# Fitting a nanobody to XisI

A lysine on the first helix of XisI, a protein from Nostocales, sits where all three binding loops (CDRs) of our starting nanobody meet.

Target sequence: MDKLEKYRQIIVSIVEKHAKYKPSHGRIEALSICDQESDNYLLMDTGWDKTGRVHAVVFHVRIIDSKIYIEWDGTERGITTHIGT

Starting nanobody: QVKLEESGGGLVQAGGSLRLSCAASGSTGSLPALGWFRQAPGKEREFVADIITVNGRTYYADSVKGRFTIYRDNYKNTVYLQMNSLKPEDTAVYYCNALDLKTQEDYWGQGTQVTVSS

A model of the two together, with the target as the first chain:
């Protein structure tokens, strides 16, 4: 793969991994949003729990000019810490 | 820094098989992709195979699809390239490649020669 496509596949794999292993609680859903046209990659929690509305970005990654930017990372250990394990 | 050391190159007859190994050492905690490239004399370095370490997914150049297999050891930062049905056109120096997500830079091994005789 070329470098840009490799970055896309890496980020998609990270989003999918975190969505797969994220526990569901009540009516909370983990949403994977991978838009390769804009190079925006998000994992979101949405729904309701006993305290009310849940609507949060878990993490947001962008590719801009062939560089990876972590716009938001709300994960406990960081999304880059789980790479390569 | 990441260090990559290739091994397993050599001389083999057409139709034969060879397995390349690449050991990654140093700061390896953020290597989401490992792979192989090759360079024949007078040609540009070309992609051969990648593996995405996060999900194990593999990618191949069309010229090697069905003949070459990339895989890694689940417990080590070692990547392999099994090369079957080798052709004279596969003759090249083969380079191990790793992508570091933190620096967003590629790391390269010193290369191992593969020579396929007709």

That lysine is Lys6, with each chain numbered sequentially rather than by an antibody scheme. All structures and binding outcomes here are computed, not measured. Each candidate mutates the incumbent, the best design so far, and its mutations are discarded unless it takes that place.

## CDR2, CDR1 and the target helix

Q: Binder Tyr59 rests against target Met1 and hydrogen-bonds to Gln9, while binder Thr53 grazes target Gly84. What does T53R/Y59I do?

A: It is predicted to be very harmful. Arg53 gains a bond to the target's Ile83 backbone, but Ile59 has no hydroxyl for Gln9, a loss that may outweigh the gain.

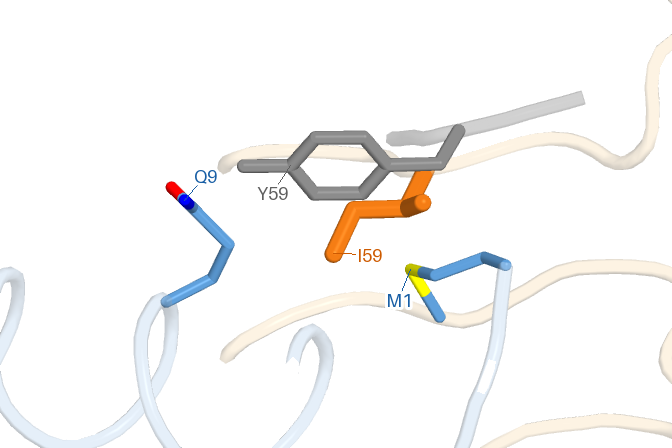
Y59I beside target Met1 and Gln9, with the old side chain gray, the new one orange and target residues blue. Each close-up shows one of several predicted models, with close polar atoms joined by dashes; the description keeps to bonds found in a majority of the models.

Q: What about P32H/Y59A, which changes the same tyrosine and a proline lying against target Ile10 and Ile83?

A: Affinity is expected to fall sharply. His32 trades target Ile83 for Thr80, and Ala59 hardly reaches Met1. Losing the tyrosine is again a plausible cause.

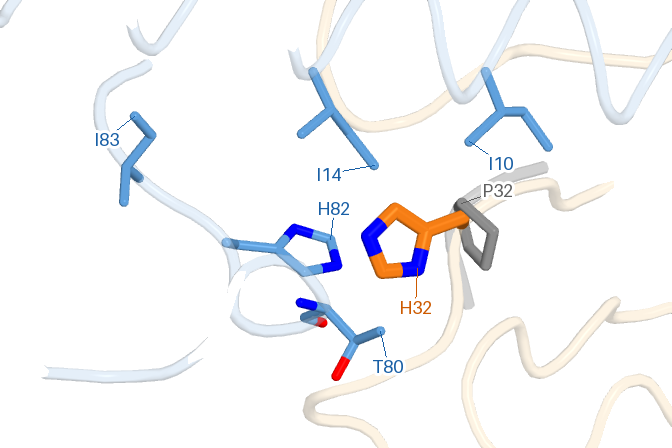
P32H among target Ile10, Thr80 and Ile83.

Q: Binder Ala33 touches target Lys6, and binder Val54 meets target Ser13, Ile14, Lys17 and Ile83. How does A33G/V54I fare?

A: It is predicted to be helpful and becomes the incumbent. Both positions lose contacts, Ile54 keeping only Ser13 and Ile14, yet binder Leu99 and Leu101 now reach target Ile10. Removing the alanine's methyl group may let CDR3 settle closer.

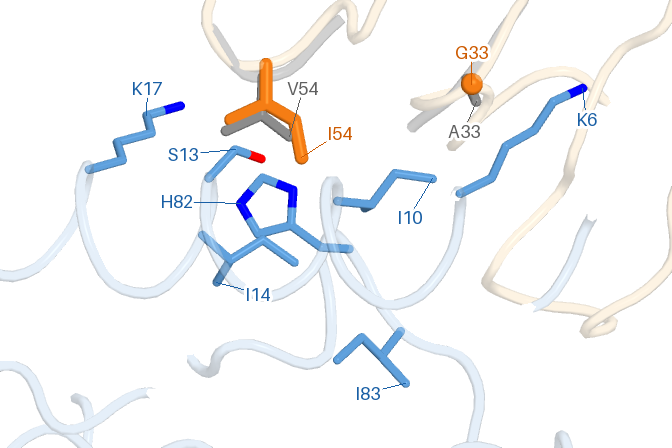
A33G/V54I along target Lys6, Ile10, Ser13 and Ile14.

Q: Binder Pro32 now leans on target Ile10 alone. What follows from P32G/I54V, which also restores valine beside target Ser13 and Ile14?

A: The pair is expected to enhance affinity and is kept. Val54 regains target Lys17 and Ile83, while binder Gly29 forms backbone hydrogen bonds with target His82 and Ile83. Glycine's flexibility may let CDR1 approach that loop.

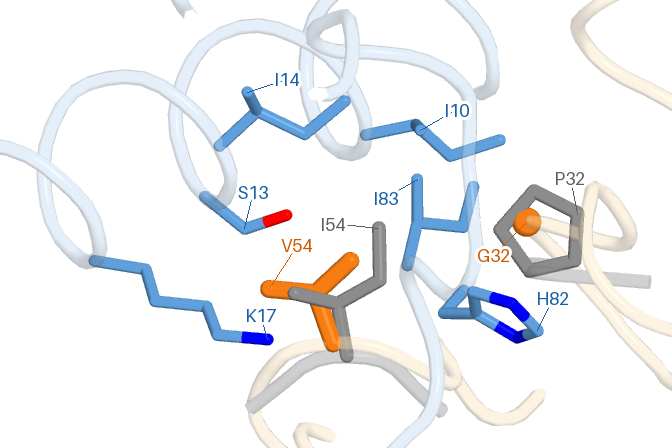
P32G/I54V near target Ile10, Lys17, His82 and Ile83.

## CDR1 and the target's C-terminal loop

Q: Binder Gly29 holds that loop by backbone alone, and binder Leu31 brushes target Ile83. What happens with G29D/L31V?

A: Predicted to stabilize the complex, this becomes the incumbent. Asp29 touches target Thr81, hydrogen-bonds to the side chain and backbone of His82, and pairs its backbone with Ile83 and Gly84. Binder Thr53 and Lys76 also gain bonds to the loop. Aspartate probably organizes this network, though Val31 may contribute.

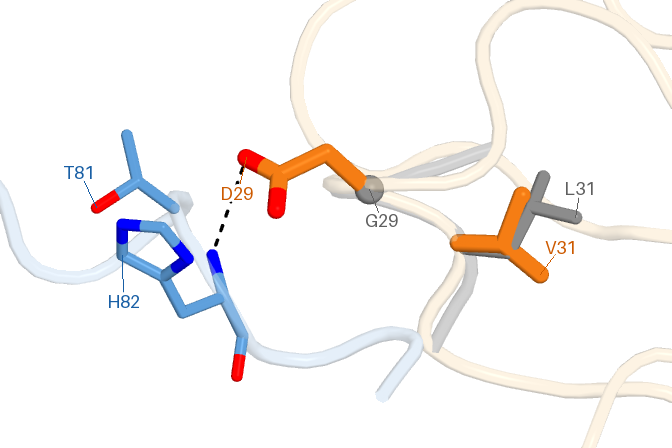
G29D/L31V beside target Thr81 and His82.

Q: D29L/G32N replaces that aspartate and a glycine skimming target Ile10 and Ile83. What is the result?

A: A large drop in affinity is expected. Asn32 contacts both isoleucines, but Leu29 loses the hydrogen bonds to the loop, suggesting that added packing cannot replace them.

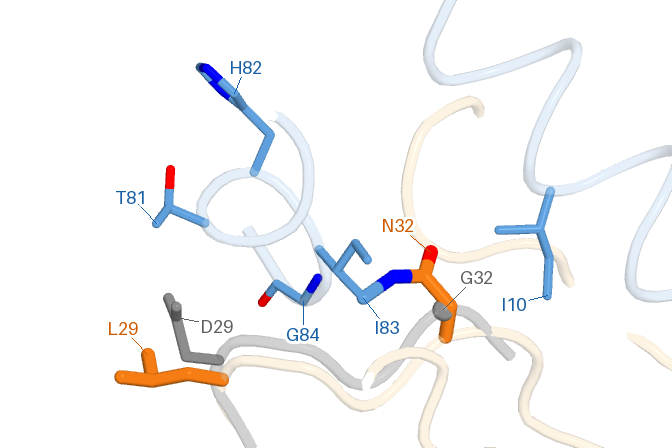
D29L/G32N with target Ile10, His82 and Ile83.

Q: At the same positions, facing the target's loop and Ile10, how does D29S/G32P do?

A: It is predicted to destabilize the complex severely. Ser29 keeps the backbone pairing but lacks aspartate's additional bonds to target His82. Pro32 meets target Ile10 and Ile83, and may stiffen CDR1 unfavorably.

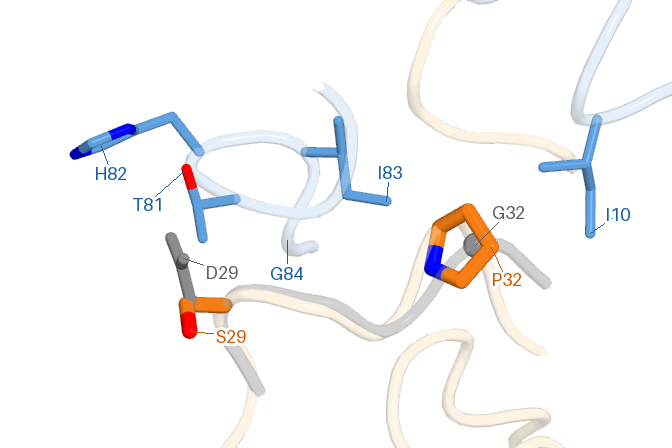
D29S/G32P near target Ile10, His82 and Gly84.

Q: Binder Thr28 only grazes target Gly84. What if it changes along with the loop-binding aspartate, in T28V/D29F?

A: This is predicted to be harmful. Val28 makes no lasting contact, while Phe29 lies against target His82 and retains some backbone pairing. Its ring probably cannot make up for the carboxylate's hydrogen bonds.

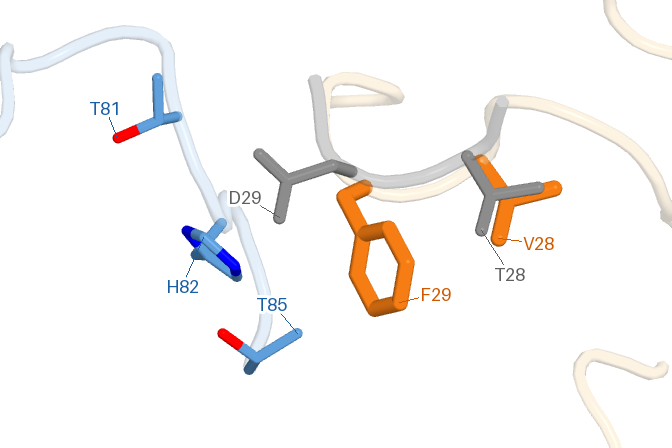
T28V/D29F with target Thr81, His82 and Thr85.

## The hydrophobic patch and target Lys6

Q: Binder Leu99 sits against target Lys6 and Tyr7, and binder Tyr59 against target Met1 and Gln9. What does Y59V/L99F bring?

A: It is expected to reduce affinity greatly. Phe99 adds contacts with target Ile10 and Ile68, but Val59 scarcely reaches Gln9, and binder Asp50 loses its salt bridge to Lys6. Either mutation could be responsible.

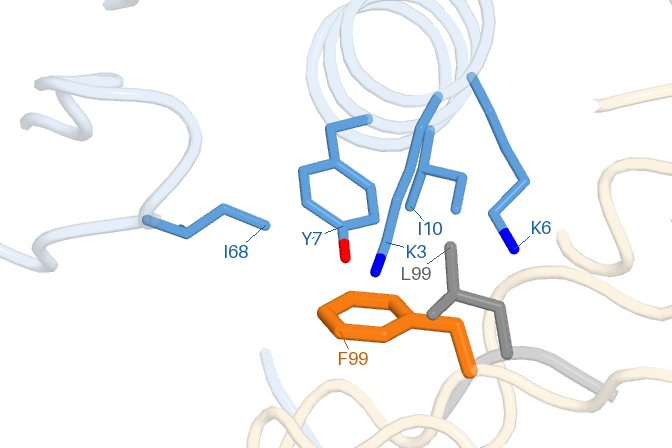
L99F among target Lys6, Tyr7, Ile10 and Ile68.

Q: Binder Leu101 nestles among target Tyr7, Ile10, Ile68, Thr80 and Ile83, while binder Val31 skims the loop. How does V31A/L101N fare?

A: The prediction is that it is very harmful. No reliable binding pose emerges, so new contacts cannot be assigned. Polar asparagine would plausibly suit this largely hydrophobic patch poorly.

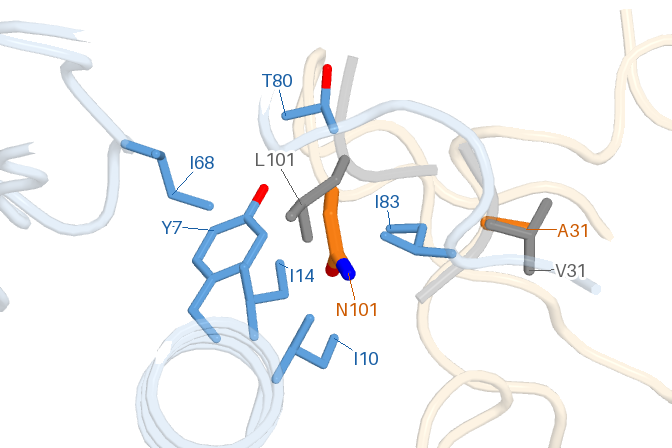
V31A/L101N laid onto the incumbent's pose, with target Tyr7, Ile10, Ile68 and Ile83.

Q: Binder Asp50 touches target Met1 and pairs with Lys6, while binder Asp29 bonds to target His82. What about D29M/D50S?

A: The complex is predicted to be much less stable. Met29 keeps some backbone pairing and rests on His82, and Ser50 only brushes Met1. Removing both carboxylates likely weakens two separate polar anchors.

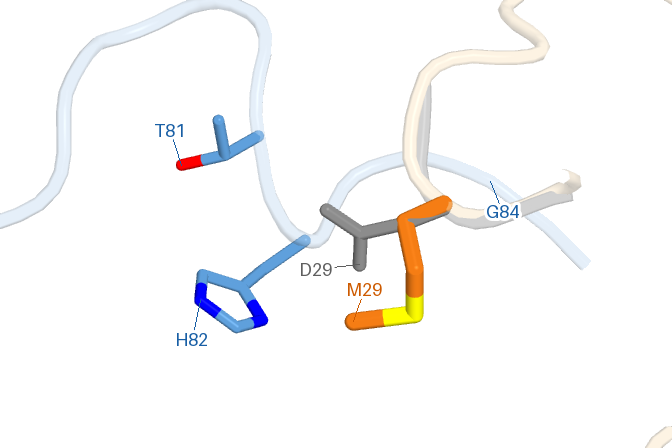
D29M beside target Thr81, His82 and Gly84.

Q: Binder Asn97 hydrogen-bonds to target Lys6, and binder Gly32 lightly touches target Ile10 and Ile83. What comes of G32S/N97V?

A: Affinity is expected to drop steeply. Ser32 contacts Ile10, but Val97 makes no steady contact. The lysine loses a polar partner, which may explain part of the cost.

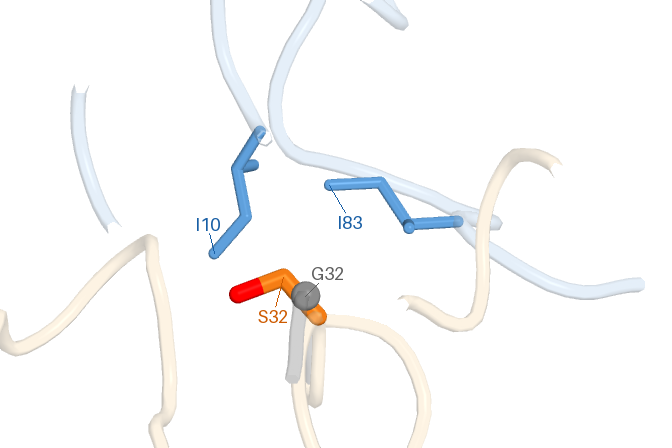
G32S next to target Ile10 and Ile83.

Q: V31H/D50F changes the valine skimming target Ile83 and the aspartate paired with Lys6. What is the effect?

A: It is predicted to be strongly destabilizing. His31 stays peripheral, while Phe50 covers target Met1, Lys6 and Ile10 but cannot form a salt bridge. Binder Asp106 picks up the lysine, apparently without compensating, and binder Asp29 loses part of its hold.

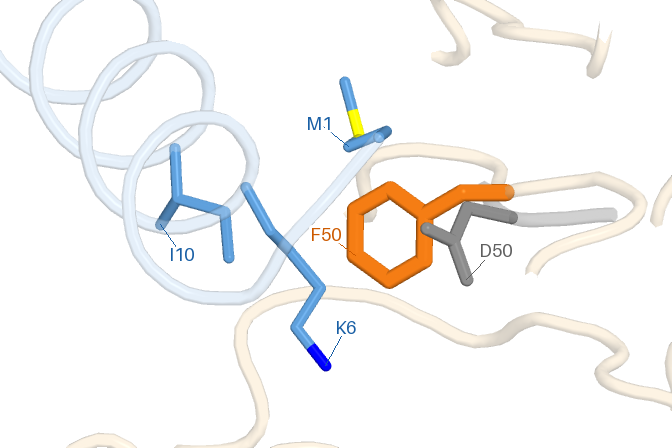
D50F with target Met1, Lys6 and Ile10.

Q: Binder Leu101 fills the hydrophobic patch, and binder Asp106 forms a salt bridge with target Lys3. How does L101I/D106E compare?

A: It is predicted to be harmless but no real gain, so the incumbent stays. Ile101 touches the same target residues as leucine, and Glu106 meets Lys3 without the salt bridge. Preserved hydrophobic bulk probably explains the tolerance.

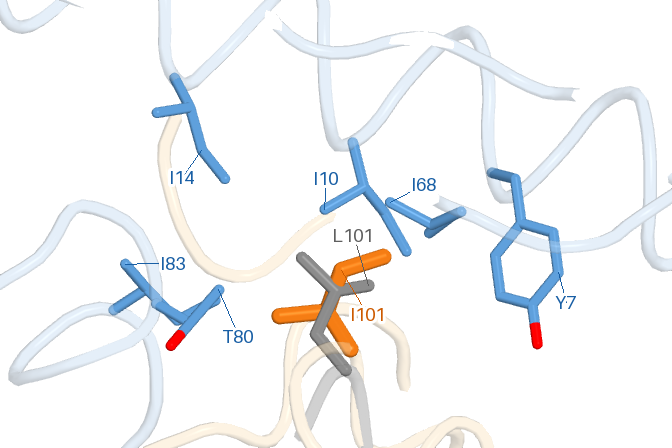
L101I among target Tyr7, Ile10, Ile68, Thr80 and Ile83.

## CDR2 and its neighbors, from helix to loop

Q: Binder Val54 spans the target's helix and Ile83, and binder Asn97 bonds to Lys6. What does V54F/N97S do?

A: A large loss of affinity is expected. Phe54 contacts target Ile10, Ile14 and His82, Ser97 hardly reaches Lys6, and binder Asp29 sheds loop contacts. The bulky ring may displace the loop.

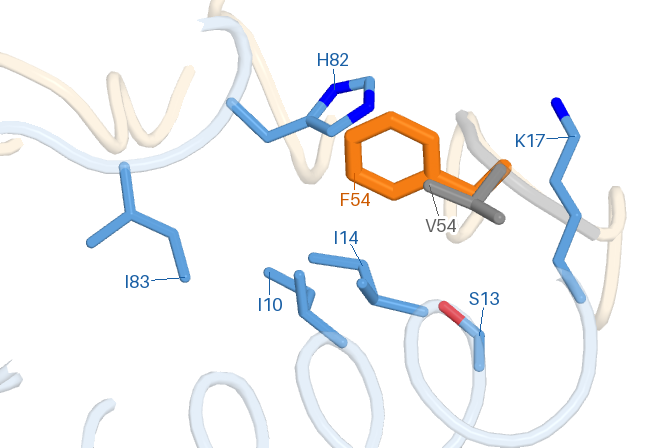
V54F near target Ile10, Ile14, His82 and Ile83.

Q: Binder Ser30 grazes target Thr80 and Ile83, while binder Tyr59 bonds to target Gln9. What about S30Y/Y59L?

A: This candidate is predicted to be very harmful. Tyr30 rests on Thr80, and Leu59 touches target Met1, Lys6 and Gln9 without the hydrogen bond. That loss, shared by every Tyr59 replacement, may matter alongside a loosened hold by binder Asp29.

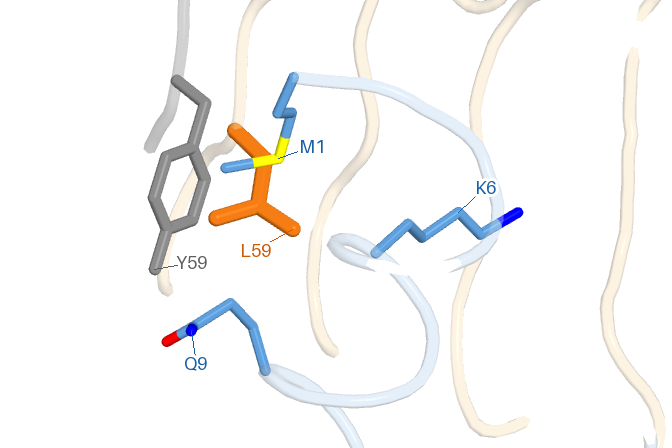
Y59L beside target Met1, Lys6 and Gln9.

Q: D29Y/V54A alters the aspartate on target His82 and the valine between helix and loop. Where does that lead?

A: It is expected to reduce affinity. Tyr29 lies against His82 with only backbone hydrogen bonds, and Ala54 retains just target Ser13, probably being too short to span the gap.

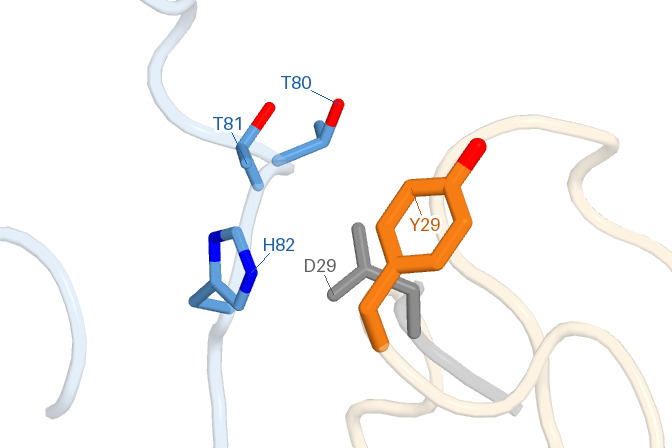
D29Y with target Thr80, Thr81 and His82.

Q: Binder Ile52 contacts target Gln9 and Ile10, and binder Leu101 occupies the hydrophobic patch. How does I52M/L101V fare?

A: It is predicted to destabilize the complex. Met52 trades Gln9 for target Met1, and the shorter Val101 no longer reaches target Ile83. Either could loosen the fit.

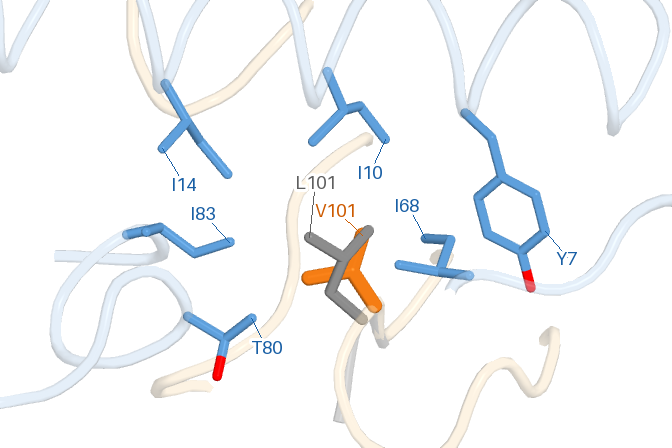
L101V among target Tyr7, Ile10, Ile68 and Ile83.

## The whole interface

The best design carries G29D/L31V/P32G/A33G, all in CDR1, and is predicted to bind far better than the start.

Final sequence: QVKLEESGGGLVQAGGSLRLSCAASGSTDSVGGLGWFRQAPGKEREFVADIITVNGRTYYADSVKGRFTIYRDNYKNTVYLQMNSLKPEDTAVYYCNALDLKTQEDYWGQGTQVTVSS

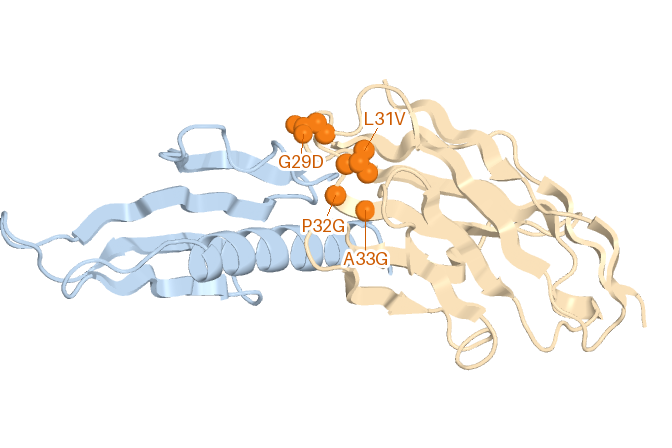
The final complex, with the target pale blue, the binder pale orange and side chains that differ from the start as orange spheres.

What does XisI want from a binder? The predictions favor polar anchors around a hydrophobic center. On the binder, that means Asp29 for the target's His82 loop, Asp50 and Asn97 for target Lys6, and Tyr59, whose ring and hydroxyl suit target Met1 and Gln9. Between them, they favor leucine or isoleucine at binder position 101, medium-sized aliphatic side chains at 52, 54 and 99, and glycines at 32 and 33, which seem to give the loops room.

They disfavor trading hydrogen bonds or the Lys6 salt bridge for extra packing, putting a side chain back at 32, and making 101 smaller or polar. Because every candidate pairs two mutations, these single-position preferences remain inferences.